A minibinder against a Uma2 family endonuclease

The surface covered by this binder included a strand of the target, a nearby helix with both nonpolar and charged side chains, and the surrounding loops. The target was a Uma2 family endonuclease from Actinomycetes, and the binder had 63 residues. All structures and changes in binding described here came from computation, not from experiment.

Target sequence: MTLMEFSPDEPKVPWRPSEPLTKDDLDRMPDDGHRYEVIDGTLLVTPAPSRLHQRVVAAVYRTLFDTCPANLEVLFAPFDVVISPDTVLQPDVLVARREDFTDNDLPKAPLLAVEVLSASTKRIDVMLKWSRLEAAGCPAYWVVDPDTPSLIGWELRDGAYAQVAKVAGDEPVVLTSPYDVTVVPADLIL

Starting binder sequence: MIRKYKWGNETITVDEDTQRAVVSYKEMAVEGKVFELNEKYLILIFEDDDGRKPALQISGLKQ

Modelled complex:
């Protein structure tokens, strides 16, 4: 028996753009397990999610799906939200009107975007998406931290996000935008 | 030497001596490491405790 040994230690070299990027550039990225997003023409490269991250995304999806009105749809990453030609996000979970989707993307802000933190924090990802979703008029944004576990929710008030929820552990919260959903953070990490 | 750049709604503050940078917006700030900086682009690598290294690759940088 012959075993082939590979050296996986070669560092991943970030792609070196010479010009601001667009959705067309994003469509040409390699299928290598990384998540590629574009924010104001700038490439954000995120490694593949962990098992825990995927489980929590699935739990958030199910919670939203269970009470989703017929005219709305819940999806999860990878799926492109095209805010503009040079800003394309992939929220971990999203809710939007069914009529607003194309087969391959959502060409506007969703009604809700949810980010699930990794085992450490993806603070840069959260910050950049928070600001773009606020500016794009996304009515609701949630951040779920599996470690606490916790949920923080924001909703637009007069064009700016205002915190409407901050709960942890077994504490339930009812969020009302885009529809009524009860979330218990501890149930998301089961 | 400290240099400040504007990018979208954010400010990027680069300490060229330490090769560290802070991306800030309102009350939020995230520190990263400068992987490469020249007149055309900036590449920041962010530390992730589980071994993941998200990267922000910025072109069209303005000071």

At the start, the binder's sixth strand paired with the target strand through backbone hydrogen bonds to target Leu43 and Val45. Binder Val23, Tyr25, Met28, Val30 and Phe46 covered the helix around target Ile124, Met127 and Trp130. Each design introduced substitutions into the best binder so far, called the reference, and was compared with it.

Design 1 combined K26R and S59A. Binder Lys26, in a loop, formed a salt bridge with target Glu134, while Ser59, in the sixth strand, hydrogen bonded to the backbone of target Glu19. The pair was predicted to be neutral. Arginine kept the bridge and reached target Trp130, and alanine traded the hydrogen bond for contact with target Pro17 and Pro20.

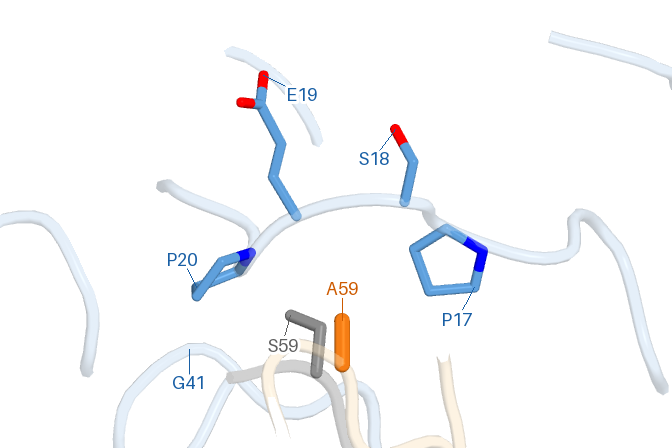
S59A beside target Pro17, Glu19 and Pro20, with the old side chain gray, the new one orange and target residues blue. The close-ups each come from a single predicted structure, whose polar contacts are dashed; the text goes by what most predictions agree on, which may be fewer bonds.

Design 2 carried F35D in the fourth strand, where phenylalanine only grazed target Arg16. It ranked level with the reference. Aspartate found no lasting partner, so a negative charge near that arginine was apparently not enough to create a salt bridge.

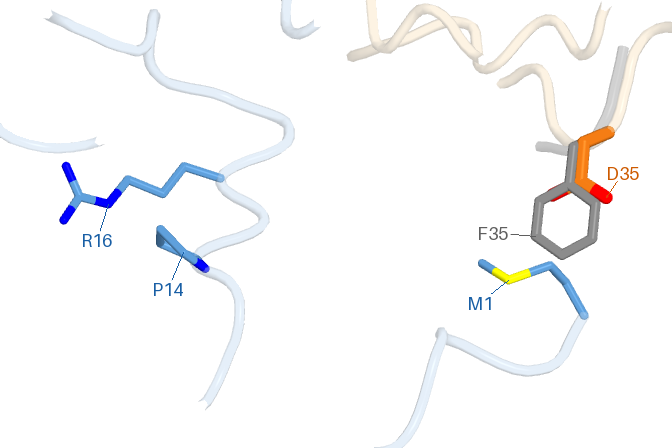
F35D near target Pro14 and Arg16.

Design 3 paired G8K with Q57M. The binder's loop residue Gly8 brushed target Asp40 and Arg132, and its Gln57, in the sixth strand, lay against target Pro17 and Leu43. Predicted binding hardly changed. Lysine met target Asp40, and methionine added target Val13 while retaining the backbone hydrogen bond, but these extra contacts brought no evident advantage.

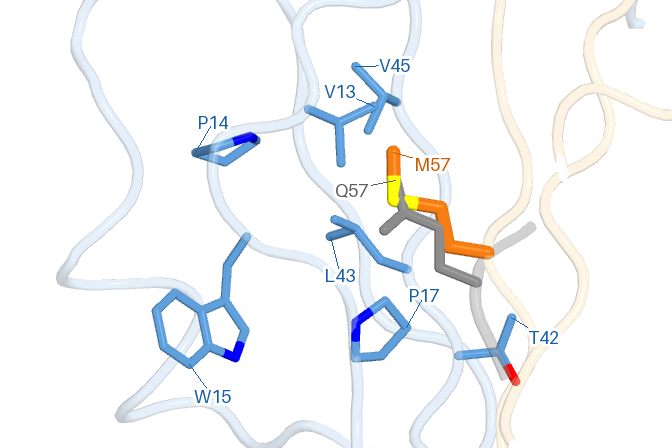
Q57M among target Val13, Pro17 and Leu43.

In design 4, R52N replaced a sixth-strand arginine that rested on target Pro47 and hydrogen bonded to the backbone of target Ala48. The substitution was predicted to be neutral. Asparagine touched target Ser120 instead, and binder Lys53 settled against target Pro11, suggesting that the arginine's contacts were dispensable or compensated.

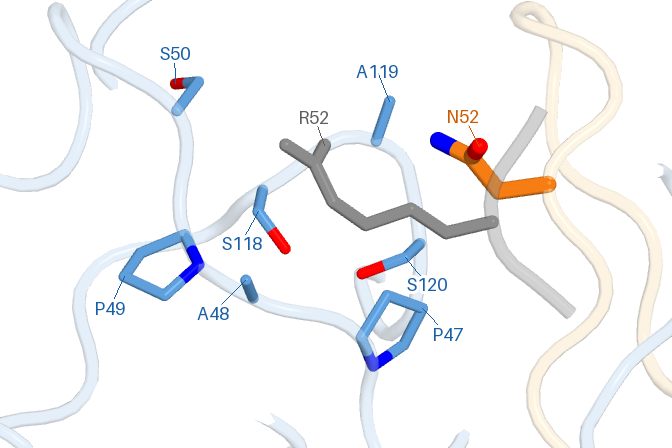
R52N near target Pro47, Ala48 and Ser120.

Design 5 changed the same arginine with R52Q and added P54E, replacing a sixth-strand proline that also lay on target Pro47. It ranked better and became the reference. Glutamine stayed on Pro47, while glutamate packed against target Thr46 despite the nearby negative charge of target Asp125. Proline constrains the backbone and lacks an amide hydrogen, so its removal may have suited the paired strand, although this design alone could not separate the substitutions.

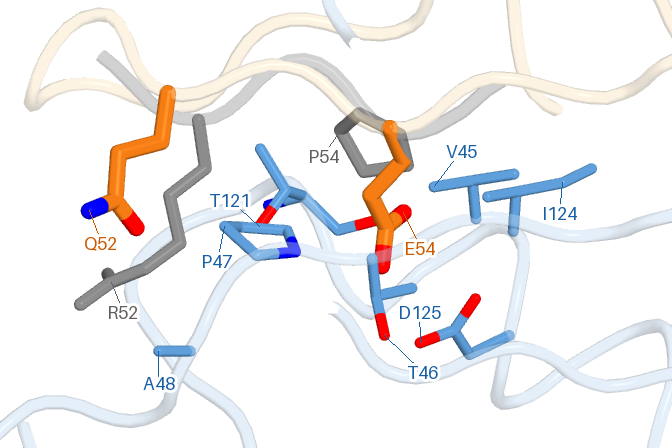
R52Q and P54E beside target Thr46, Pro47 and Asp125.

Design 6 made D49A at a loop aspartate in faint contact with target Ala119 and Ser120. The ranking was essentially unchanged. Alanine still skimmed Ala119, and the carboxylate seemed to have contributed little at this stage.

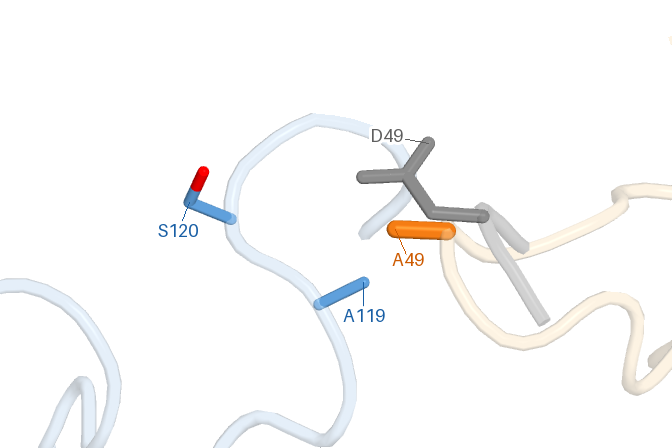
D49A near target Ala119 and Ser120.

Design 7 introduced K53Y in the sixth strand, where lysine leaned on target Pro11. This was predicted to strengthen binding and was carried forward. Tyrosine had the same partner, so the gain probably lay in the quality of the contact: a flat aromatic ring packs well against proline and has less flexibility to lose than lysine.

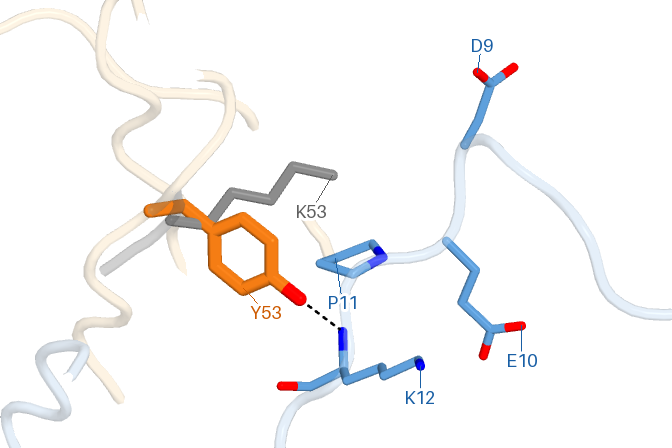
K53Y beside target Glu10, Pro11 and Lys12.

Design 8 combined I43L and D50E. Binder Ile43, in the fifth strand, touched target Arg16, and the loop residue Asp50 scarcely reached target Ala119. Together they were predicted to be neutral. Leucine contacted target Val13, glutamate had no stable partner, and binder Gln57 lost its packing against target Leu43. These small gains and losses may have cancelled.

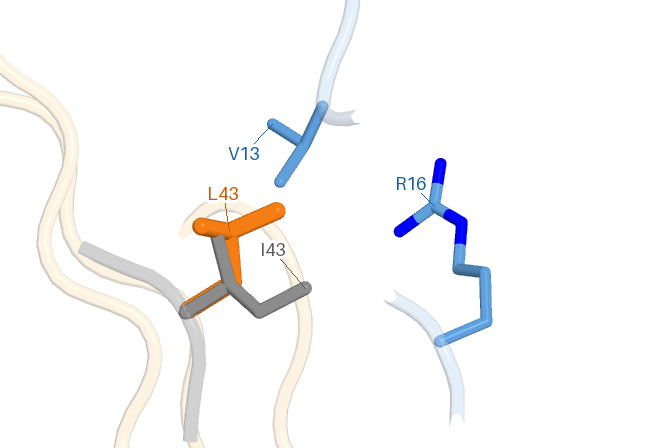
I43L near target Val13 and Arg16.

Design 9 placed A55M and Q57L in the sixth strand. Binder Ala55 made a backbone hydrogen bond with target Val45, while Gln57 made one with target Leu43 and packed against that residue and target Pro17. The pair was predicted to be beneficial, giving a new reference. Both hydrogen bonds survived, leucine kept the glutamine's partners, and methionine extended onto target Val13 and Val45. Burying more nonpolar surface beside the paired strands was a likely reason, though neither substitution was tried alone.

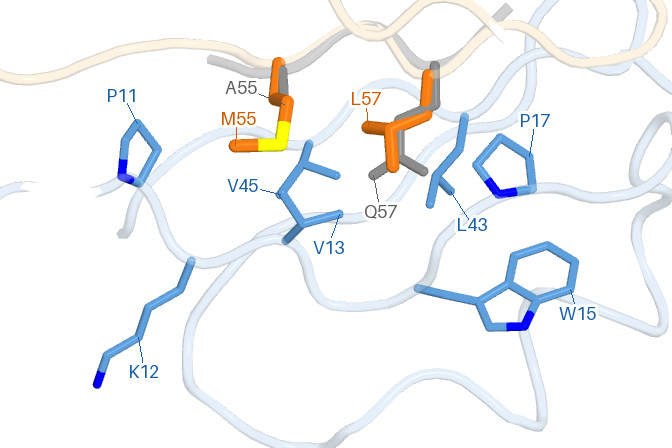
A55M and Q57L among target Val13, Pro17, Leu43 and Val45.

In design 10, E47D shortened a fifth-strand glutamate that grazed target Lys122. It ranked about the same as the reference. Aspartate brushed target Thr121, and binder Glu54 gained a salt bridge to target Arg123 and a hydrogen bond to the backbone of target Ile124. Binder Val30 lost contact with Arg123, perhaps offsetting those gains.

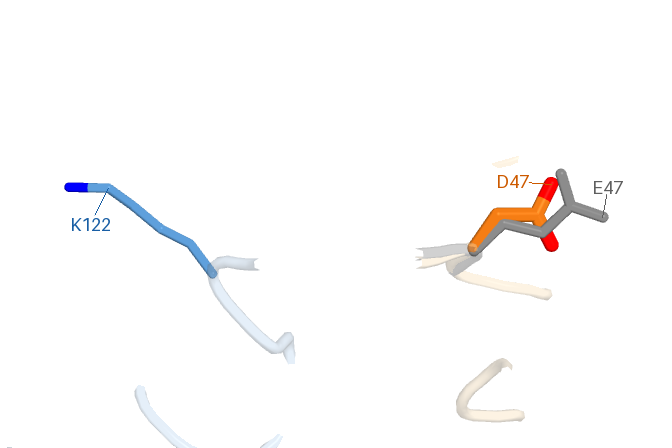
E47D near target Lys122.

Design 11 carried W7L in the first strand. The tryptophan lay against target Ile39, Thr42 and Leu128 and hydrogen bonded to Thr42. The design ranked better and took over as the reference. Leucine touched only Thr42, and binder Val30 lost target Arg123, so the contacts did not explain the gain. Possibly the bulky ring had fitted awkwardly.

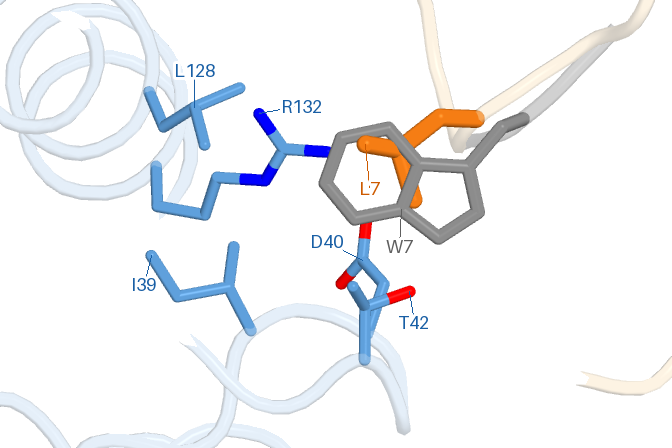
W7L beside target Ile39, Thr42 and Leu128.

Design 12 made E31Q and F35Y in the fourth strand. Binder Glu31 lightly touched target Lys122, and Phe35 by now rested on target Pro11 and Val13. The predicted effect was neutral. Glutamine made no lasting contact, and tyrosine preserved both of the ring's partners, suggesting that its hydroxyl was tolerated but added little.

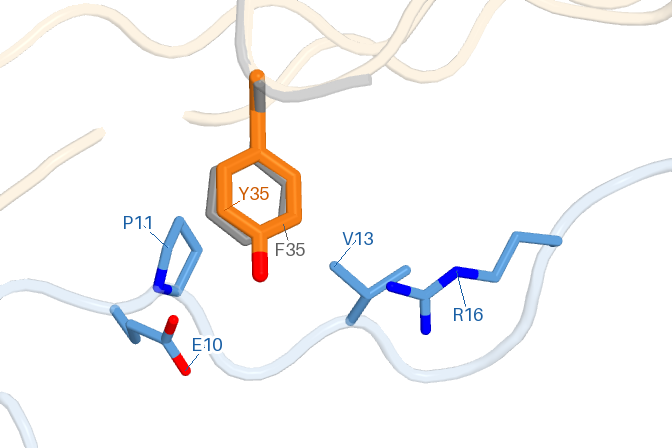
F35Y near target Pro11 and Val13.

Design 13 introduced G60Y at a loop glycine with no persistent target contact. It was predicted to weaken binding. Tyrosine made no such contact either, leaving no direct explanation at the interface. Glycine permits backbone angles that other residues resist, and the loop just beyond the paired strand may have needed that freedom.

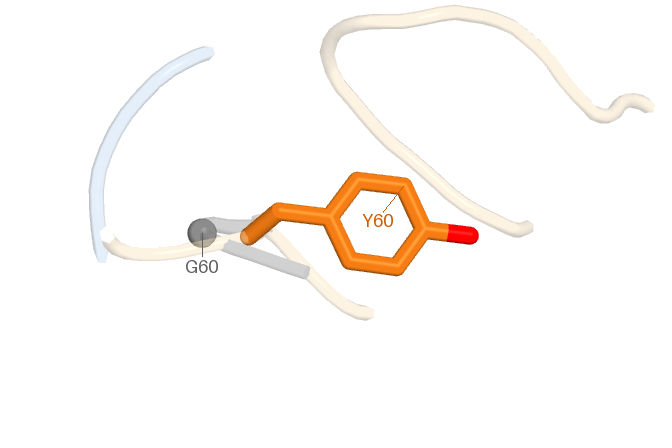
G60Y, with no target residue close enough to be drawn.

In design 14, Q52R restored the original residue where glutamine lay on target Pro47. The design ranked alongside the reference, which kept glutamine. Arginine held Pro47 and recovered its hydrogen bond to the backbone of target Ala48. This indifference, together with that of R52N, pointed to P54E as the likelier source of the gain in design 5.

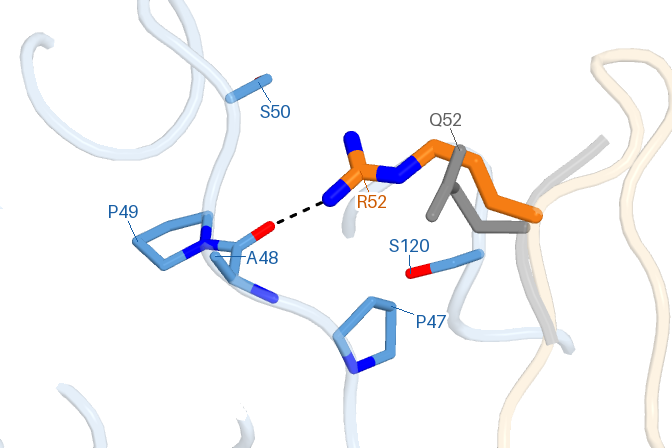
Q52R beside target Pro47 and Ala48.

Design 15 combined I45S and F46N in the fifth strand, where binder Ile45 contacted target Pro11 and Phe46 covered target Ile124. It ranked worse. Serine lost the proline, and asparagine only skimmed target Lys122 and Ile124. Binder Glu54 also lost its packing on Ile124, and binder Met55 lost target Val13, although some contacts formed elsewhere. Small polar side chains probably covered these nonpolar patches poorly, but the share of each substitution was unknown.

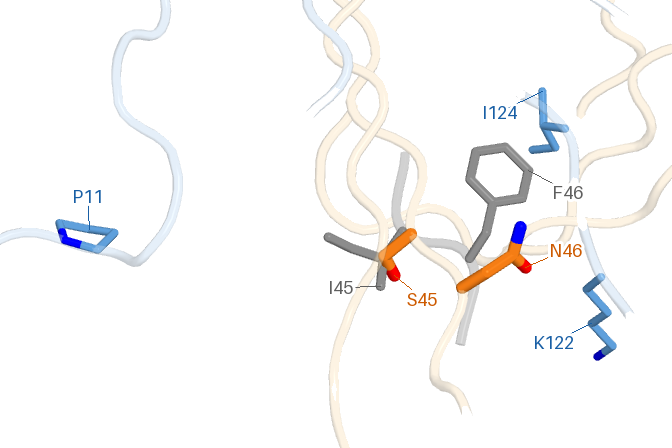
I45S and F46N near target Pro11, Lys122 and Ile124.

Design 16 paired F46Y with E54D. Binder Phe46 sat on target Ile124, while Glu54 packed against target Thr46, Ile124 and Asp125 and hydrogen bonded to the Ile124 backbone. The pair was predicted to be deleterious. Tyrosine retained Ile124, but aspartate packed only on Thr46, losing the hydrogen bond while staying near the like charge of Asp125. Its shorter reach was a plausible cause, though a cost from the tyrosine hydroxyl could not be excluded.

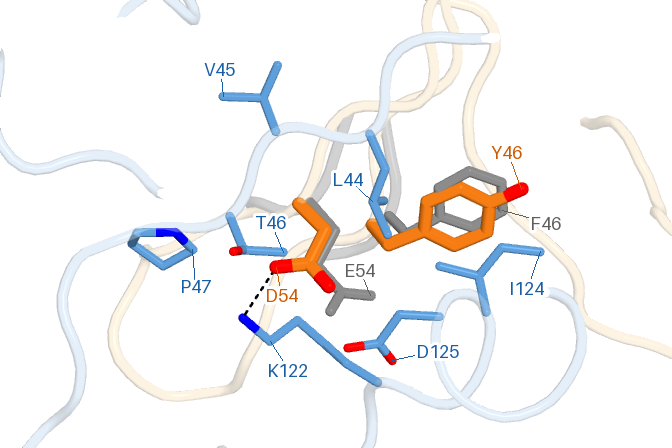
F46Y and E54D beside target Thr46, Ile124 and Asp125.

Design 17 made I43A in the fifth strand, where the isoleucine now packed against target Val13. It ranked far worse than the reference. Alanine touched target Pro11 instead, and binder Phe35 left Val13 and met target Pro8 and Asp9. Binder Glu36 and Tyr41 both lost target Arg16. Since leucine had been tolerated in design 8, a bulky aliphatic side chain here probably helped seat the target's N-terminal loop.

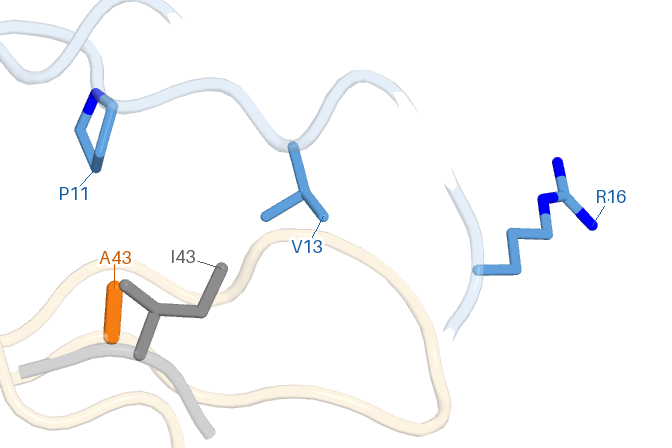
I43A near target Pro11, Val13 and Arg16.

The best binder overall was design 11, which carried W7L, R52Q, K53Y, P54E, A55M and Q57L. It ranked far better than the starting binder, and its interface was predicted with confidence.

Final binder sequence: MIRKYKLGNETITVDEDTQRAVVSYKEMAVEGKVFELNEKYLILIFEDDDGQYEMLLISGLKQ

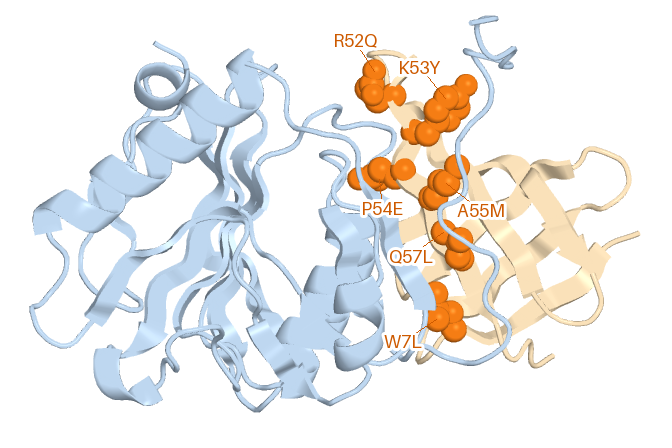
The whole final complex, with the target pale blue, the binder pale orange and side chains that differ from the start as orange spheres.

The predictions favored a binder strand paired with target Leu43 and Val45 and lined with nonpolar side chains, as in binder Met55, Leu56 and Leu57. They preferred tyrosine at binder position 53, against target Pro11, and leucine over tryptophan at position 7. At position 54 they appeared to favor glutamate, which could reach the backbone of target Ile124. Binder Val23, Tyr25, Met28 and Val30 covered the target helix in both the starting and final models, flanked by salt bridges from binder Glu10 and Lys26, but those four residues were never varied.

The predictions also favored keeping a large aliphatic residue at binder position 43, glycine at 60 and, judging from a joint substitution, nonpolar bulk at 45 and 46. Swaps at positions 47, 49 and 52 offered little. The changes to avoid were those that trimmed the side chains covering target Pro11, Val13 and Ile124, above all the loss of bulk at binder position 43.